# Editing a nanobody against an HPt domain protein

The target is an HPt domain-containing protein from Saccharobesus litoralis, and the sequence used here may be just one domain of it. The site is mostly helical, with a short stretch of loop, and mixes hydrophobic, polar and charged side chains.

Target sequence: MAGDDLFYVKLRALQDSEKHATVNIDAISEFTGNLSKNELNDLLDQYLQSWRAKHQDMQAAVSNEDFKLLKRLSHSLKSSAVCLGAKKVELLALLLERLCDKKNIPVKKVNVATLALLEQLAMVTQKIQQAIQNEH

Starting nanobody (VHH): QVQLQESGGGLVQPGGSLRLSCIASGRTSSIVPTGWFRQVPGKERTFVSGIDADGSLTYYVNSVKGRFTISRDRAKNTVYLQMNSLKPEDTAVYYCAAKTFYSPDPYWGQGTQVTVSS

All structures and outcomes here come from computation, with nothing measured at the bench. Residues are numbered sequentially along each chain, without an antibody numbering scheme. Each round edits the best design so far, called the reference, and is compared with it.

## 1. What does Asp54Gly do?

Asp54, in the binder's CDR2 loop, hydrogen bonds to target Ser76. Glycine removes its side chain.

Prediction: The edit comes out far behind, and the nanobody can no longer be placed reliably. Losing the hydrogen bond may be responsible, as may the flexibility glycine adds to the loop.

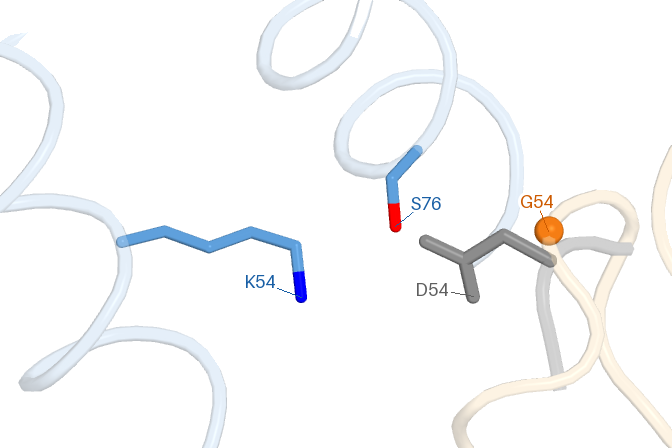
Asp54Gly beside target Lys54 and Ser76, with the old side chain in gray, the new in orange and target residues in blue. Here and below, any dashes link polar atoms that lie close in one sampled model; a bond that most other predictions lack is treated as absent in the text.

## 2. How does Gly35Asn fare?

Gly35, in CDR1, only grazes target Phe31. Asparagine adds a polar side chain.

Prediction: Predicted affinity is lower. Asn35 rests against Phe31, but binder Phe37 loses that ring, and binder Asn62 loses its contacts with target Glu39. The amide probably crowds out a better, aromatic partner for Phe31.

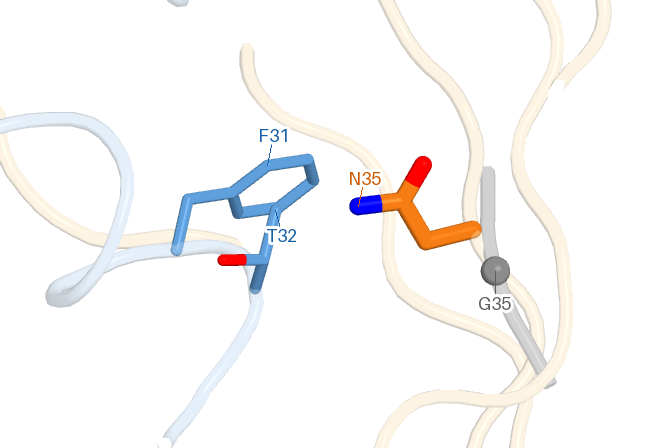
Gly35Asn with target Phe31 and Thr32.

## 3. What comes of Leu57Ile with Asp105Ala?

Leu57, in CDR2, lies against target Gln46 and Tyr47. Asp105, in CDR3, has no consistent contact with the target.

Prediction: The pair is predicted to be advantageous and becomes the reference. Ile57 keeps both neighbors and adds target Ser50, while Ala105 makes no lasting contact. Isoleucine branches closer to the backbone and may fit this helix better, although this round cannot separate the two edits.

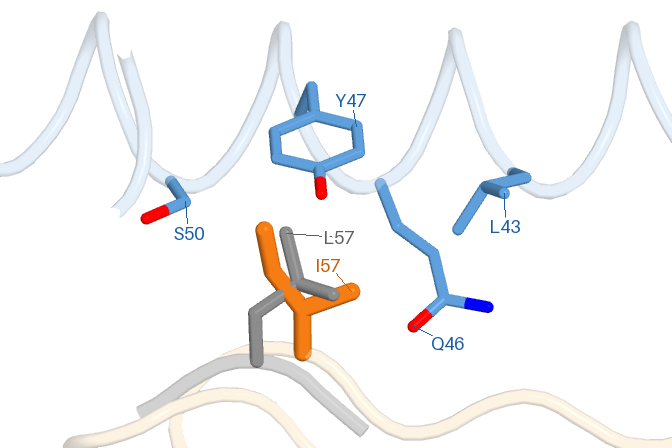
Leu57Ile with target Leu43, Gln46, Tyr47 and Ser50.

## 4. What happens with Asp54Trp and Phe101Asn?

In this reference, binder Asp54 forms a salt bridge with target Lys54 as well as its bond to Ser76. Phe101, in CDR3, covers target Lys78, Ser79 and Val82.

Prediction: The combination is predicted to be severely damaging, leaving no trustworthy placement. Tryptophan puts bulk where a small charged group sat, and asparagine gives up a broad hydrophobic face. Either or both could explain the loss.

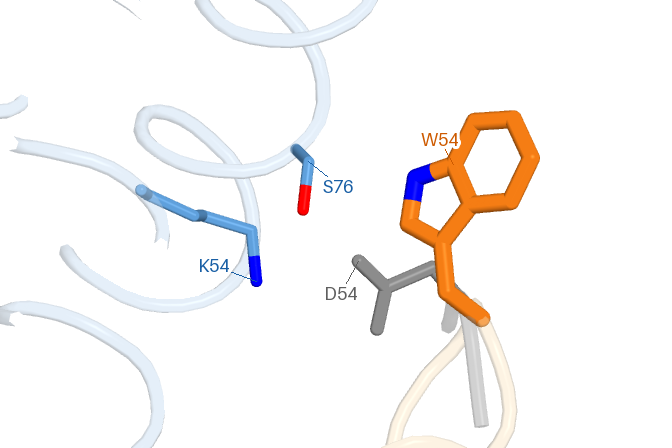
Asp54Trp, laid onto the earlier design's pose, with target Lys54 and Ser76.

## 5. What does Ile57Leu reveal?

Binder Ile57 touches target Gln46, Tyr47 and Ser50. This edit restores leucine while keeping Ala105.

Prediction: The reversal is expected to reduce affinity. Leu57 touches only Tyr47, binder Asp54 loses its salt bridge, and binder Tyr59 lets go of target Glu39. With position 57 isolated, isoleucine earns credit of its own, perhaps for seating the whole loop better.

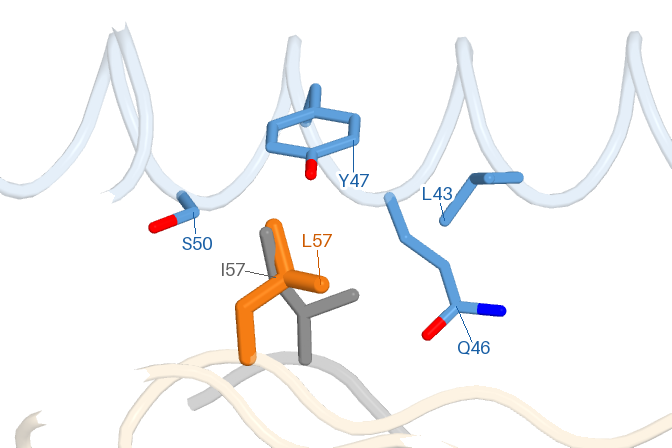
Ile57Leu with target Leu43, Gln46, Tyr47 and Ser50.

## 6. How do Gly35Leu and Tyr59Arg fare together?

Binder Gly35 sits just within reach of target Phe31. Tyr59, in CDR2, lies against target Leu35, Glu39 and Leu43 and hydrogen bonds to the Glu39 backbone.

Prediction: Predicted affinity is far lower, and the arrangement of the complex becomes uncertain. Leucine may crowd Phe31, as asparagine seemed to, while arginine brings charge to a partly hydrophobic patch. The blame cannot be divided between them.

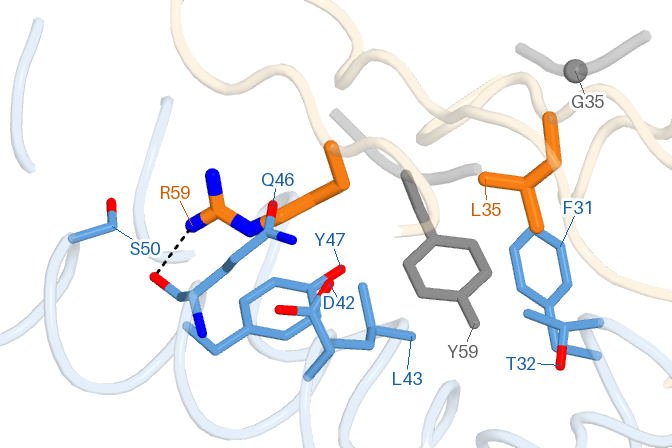
Tyr59Arg and Gly35Leu with target Phe31, Thr32, Asp42, Leu43, Gln46, Tyr47 and Ser50.

## 7. What does Phe101Tyr change?

Binder Phe101 rests on target Lys78, Ser79 and Val82. Tyrosine adds a hydroxyl to the ring.

Prediction: The edit is predicted to be neutral and is not kept. Tyr101 stays on Lys78 and Val82 and hydrogen bonds to Ser79, while binder Phe47 picks up target Leu35. The new bond may only repay the cost of taking the hydroxyl away from water.

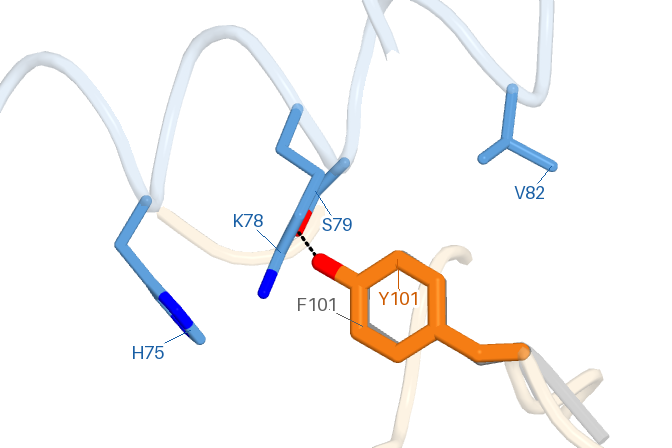
Phe101Tyr with target His75, Lys78, Ser79 and Val82.

## 8. How does Ile57Phe compare?

Binder Ile57, against target Gln46, Tyr47 and Ser50, gives way to a larger, flat ring.

Prediction: Phenylalanine comes out behind. It keeps those neighbors and reaches target Leu43, and new packing appears elsewhere. However, binder Asp54 and Ser56 lose their bonds to target Lys54, and binder Thr58 loses its backbone bond to Gln46. The ring plausibly nudges CDR2 out of position, at a cost the extra contact does not cover.

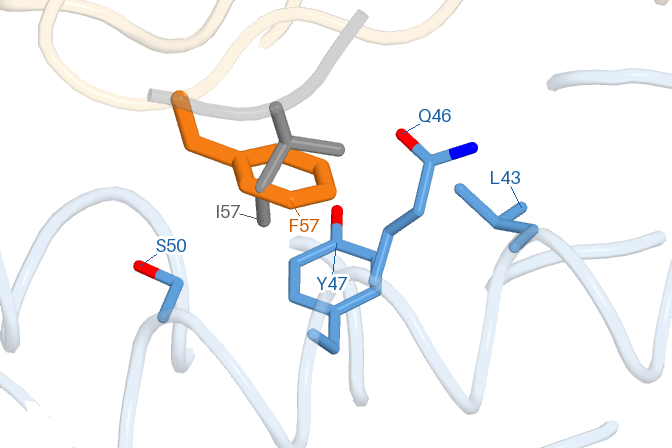
Ile57Phe with target Leu43, Gln46, Tyr47 and Ser50.

## 9. What follows from Tyr59Leu?

Binder Tyr59 meets target Leu35, Glu39 and Leu43, with a hydrogen bond to the Glu39 backbone. Leucine is smaller and has no hydroxyl.

Prediction: The edit is expected to enhance affinity and joins the reference. Leu59 keeps the same neighbors without the hydrogen bond. Binder Asn62 gains a bond to target Ser36, while binder Ser56 loses one to target Lys54. A compact aliphatic side chain probably nests more comfortably against the target's leucines.

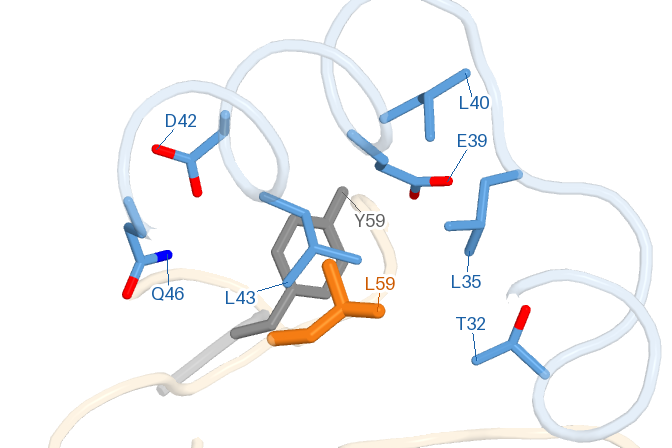
Tyr59Leu with target Thr32, Leu35, Glu39, Leu40, Asp42, Leu43 and Gln46.

## 10. What does Asp52Glu do?

Asp52, in CDR2, has no stable partner on the target. Glutamate carries the same charge one carbon farther out.

Prediction: Predicted affinity is about the same, so Asp52 stays. Glu52 hydrogen bonds to target Tyr47 and touches it along with Ser80 and Cys83, while binder Leu59 loses target Glu39. The cost of partly burying a charge may cancel the gains.

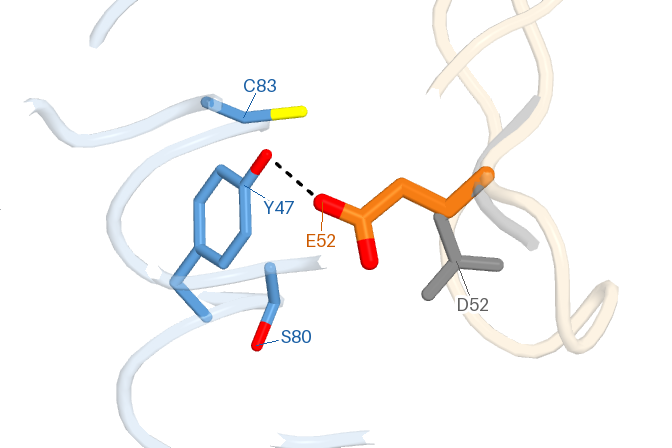
Asp52Glu with target Tyr47, Ser80 and Cys83.

## 11. How does Ile57Thr fare?

Binder Ile57 now touches target Gln46 and Tyr47. Threonine branches at the same carbon but is smaller and polar.

Prediction: The edit is predicted to be deleterious. Thr57 touches target Tyr47 and Ser50 and hydrogen bonds to Ser50 and Lys54, but the nanobody shifts. Despite some new packing elsewhere, binder Thr58 loses its bond to Gln46, and binder Leu59 leaves target Leu35 and Glu39. The hydroxyl may draw the loop into a poorer position.

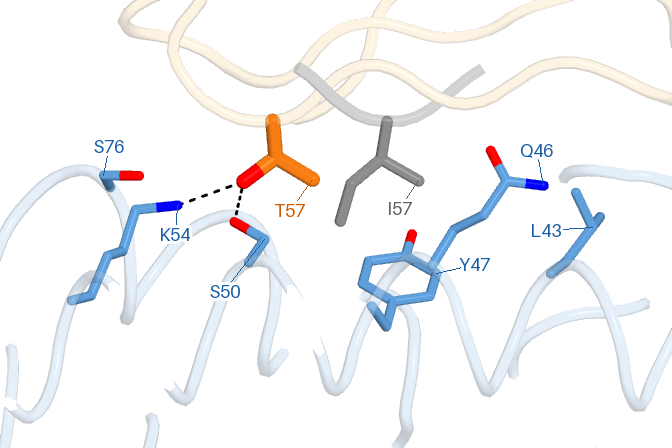
Ile57Thr with target Leu43, Gln46, Tyr47, Ser50, Lys54 and Ser76.

## 12. What does Phe101Tyr do alongside Leu59?

In the current reference, binder Phe101 touches target His75 as well as Lys78, Ser79 and Val82.

Prediction: Tyrosine is again predicted to be tolerated, with no gain to carry forward. It hydrogen bonds to Ser79 and keeps the other packing except at His75, which looks like an even trade.

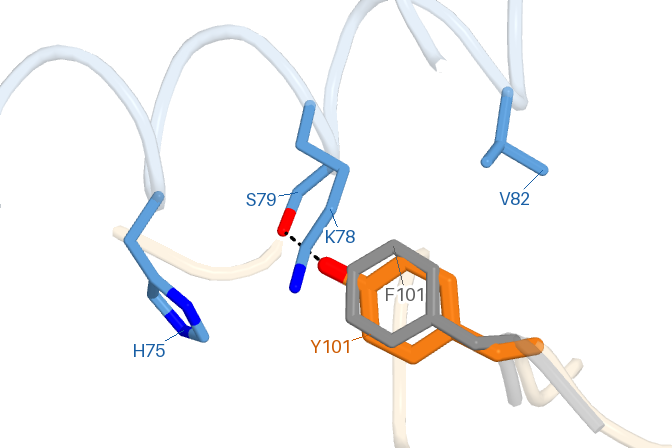
Phe101Tyr with target His75, Lys78, Ser79 and Val82.

## 13. What comes of Pro33Tyr?

Pro33, in CDR1, sits against target Phe31 and Cys83. Tyrosine is much larger and frees the backbone from proline's ring.

Prediction: The designs come out level, and the reference stands. Tyr33 touches the same residues, suggesting that there is room for its extra bulk but little for that bulk to do.

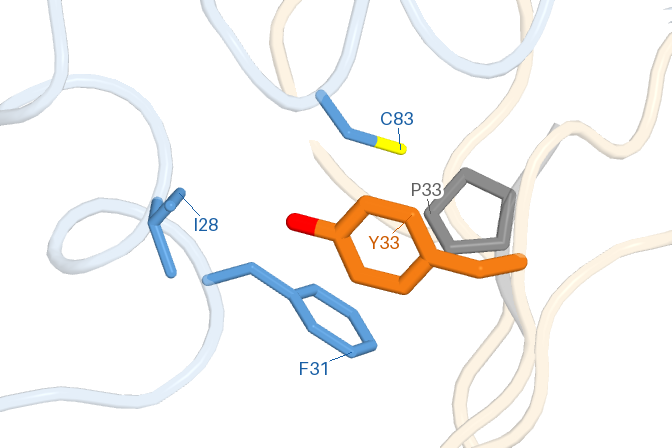
Pro33Tyr with target Ile28, Phe31 and Cys83.

## 14. How does Thr58Ile compare?

Thr58, in CDR2, makes a backbone hydrogen bond to target Gln46. Isoleucine makes the side chain hydrophobic.

Prediction: The swap is predicted to be neutral and is left out. Ile58 makes the same bond, and the side chain probably matters little because the contact runs through the backbone.

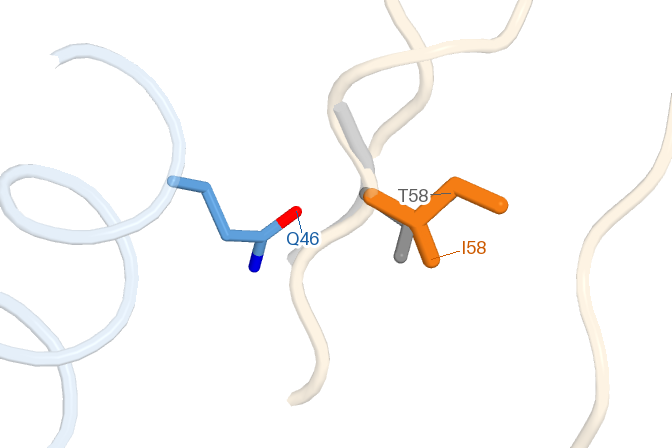
Thr58Ile with target Gln46.

## 15. What happens with Leu59Met and Phe101Tyr?

Binder Leu59 contacts target Leu35, Glu39 and Leu43, while binder Phe101 contacts target His75, Lys78, Ser79 and Val82.

Prediction: Predicted affinity is essentially unchanged, and neither edit is kept. Met59 retains leucine's partners, while Tyr101 rests on Lys78 and Val82 and bonds to Ser79. Both conservative replacements seem able to do the existing job.

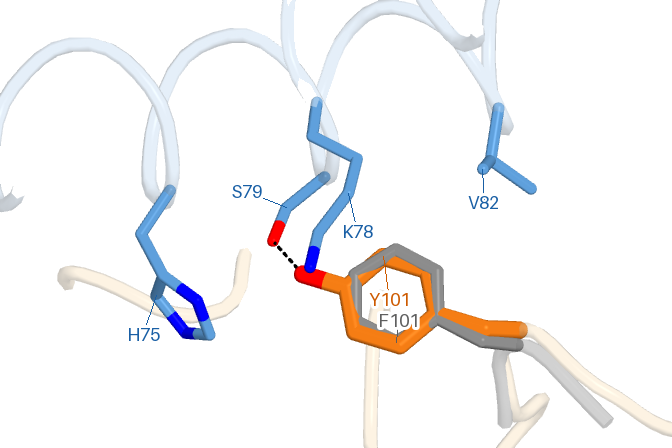
Phe101Tyr with target His75, Lys78, Ser79 and Val82.

## 16. What does Ala53Ser change?

Ala53, in CDR2, brushes target Ser79. Serine adds a hydroxyl.

Prediction: The edit is predicted to be tolerated without benefit, so alanine stays. Ser53 makes the same glancing contact, and its hydroxyl apparently finds no firm partner on the target.

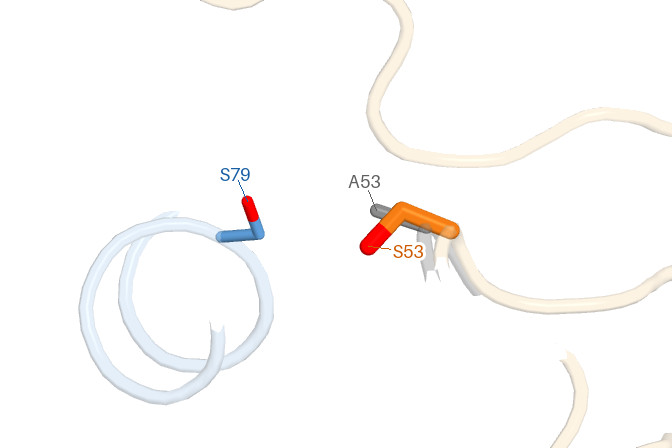
Ala53Ser with target Ser79.

## 17. How do Thr34Pro and Leu59Glu fare together?

Thr34, in CDR1, makes only faint contact with target Phe31. Binder Leu59 lies against target Leu35, Glu39 and Leu43.

Prediction: The pair is expected to reduce affinity sharply, and no dependable complex emerges. Proline may distort the binder's backbone, and glutamate would put negative charge beside the target's leucines and acidic Glu39. Neither edit is tested alone, so the cause stays open.

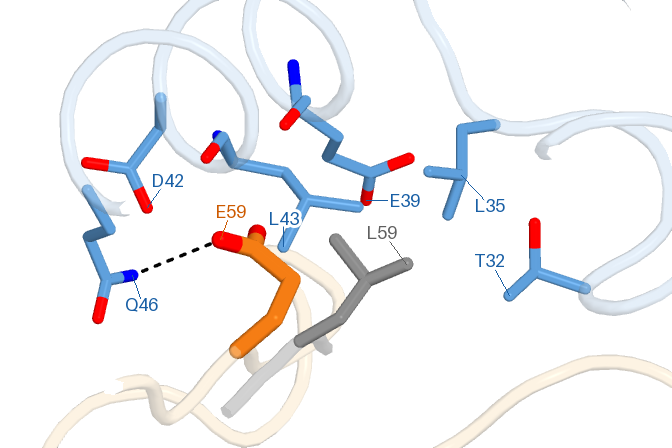
Leu59Glu with target Thr32, Leu35, Glu39, Asp42, Leu43 and Gln46.

## 18. What follows from Pro33Val?

Binder Pro33 touches target Phe31 and Cys83. Valine is similar in size, but branched and with a free backbone NH.

Prediction: The edit is predicted to be beneficial and is kept. Val33 holds both partners, and neighboring binder Val32 now reaches Cys83 too. Since tyrosine brought no gain, removing proline seems insufficient by itself. Valine's compact shape may help the loop settle against the target.

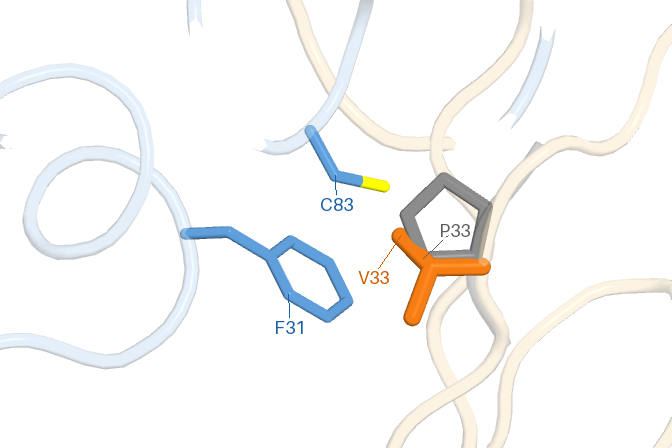
Pro33Val with target Phe31 and Cys83.

## What this target wants from a binder

The best design carries Pro33Val, Leu57Ile, Tyr59Leu and Asp105Ala. It comes out far ahead of the start in the prediction, with a confidently modelled interface.

Final sequence: QVQLQESGGGLVQPGGSLRLSCIASGRTSSIVVTGWFRQVPGKERTFVSGIDADGSITLYVNSVKGRFTISRDRAKNTVYLQMNSLKPEDTAVYYCAAKTFYSPAPYWGQGTQVTVSS

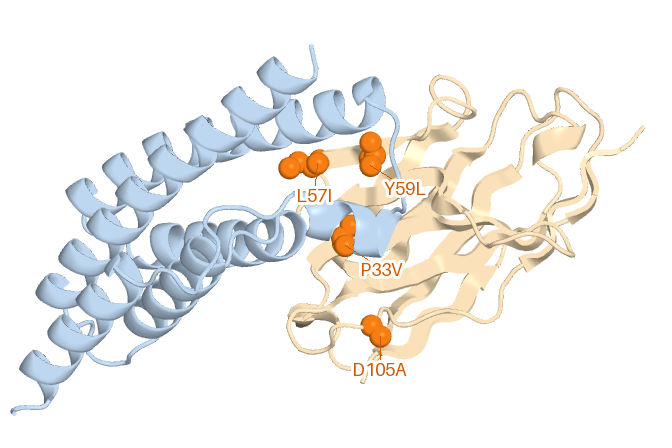
The final complex, with the target in pale blue, the binder in pale orange and side chains that differ from the start as orange spheres.

The predictions favor a largely hydrophobic enclosure for target Phe31, formed by binder Val33, Phe37, Ala97, Lys99 and Pro106. Valine does best of the residues tried at binder position 33, and nearby position 35 appears best left as glycine.

In CDR2, they favor medium-sized aliphatic side chains: isoleucine at 57 against target Gln46 and Tyr47, and leucine at 59 against target Leu35, Glu39 and Leu43, where methionine also seems acceptable. They also favor keeping binder Asp54, which bonds to target Ser76. At binder position 101, either phenylalanine or tyrosine serves against target Lys78 and Val82.

The binder's framework takes part too, with Phe47 on target Thr32 and Leu35, Asn62 bonded to target Ser36, Asn38 and Glu39, and Lys65 paired with target Asp42. These positions are never edited, so their importance is untested, and Ala105 has no demonstrated benefit of its own.

The predictions argue against glycine at binder position 54, asparagine at 35, and leucine, phenylalanine or threonine at 57. Charge at 59, proline at 34, leucine at 35, tryptophan at 54 and asparagine at 101 are suspect, though each appears only in a paired edit. Overall, the predicted gains on this surface go with well-fitting hydrophobic side chains, while added bulk or an extra hydrogen bond is not enough by itself.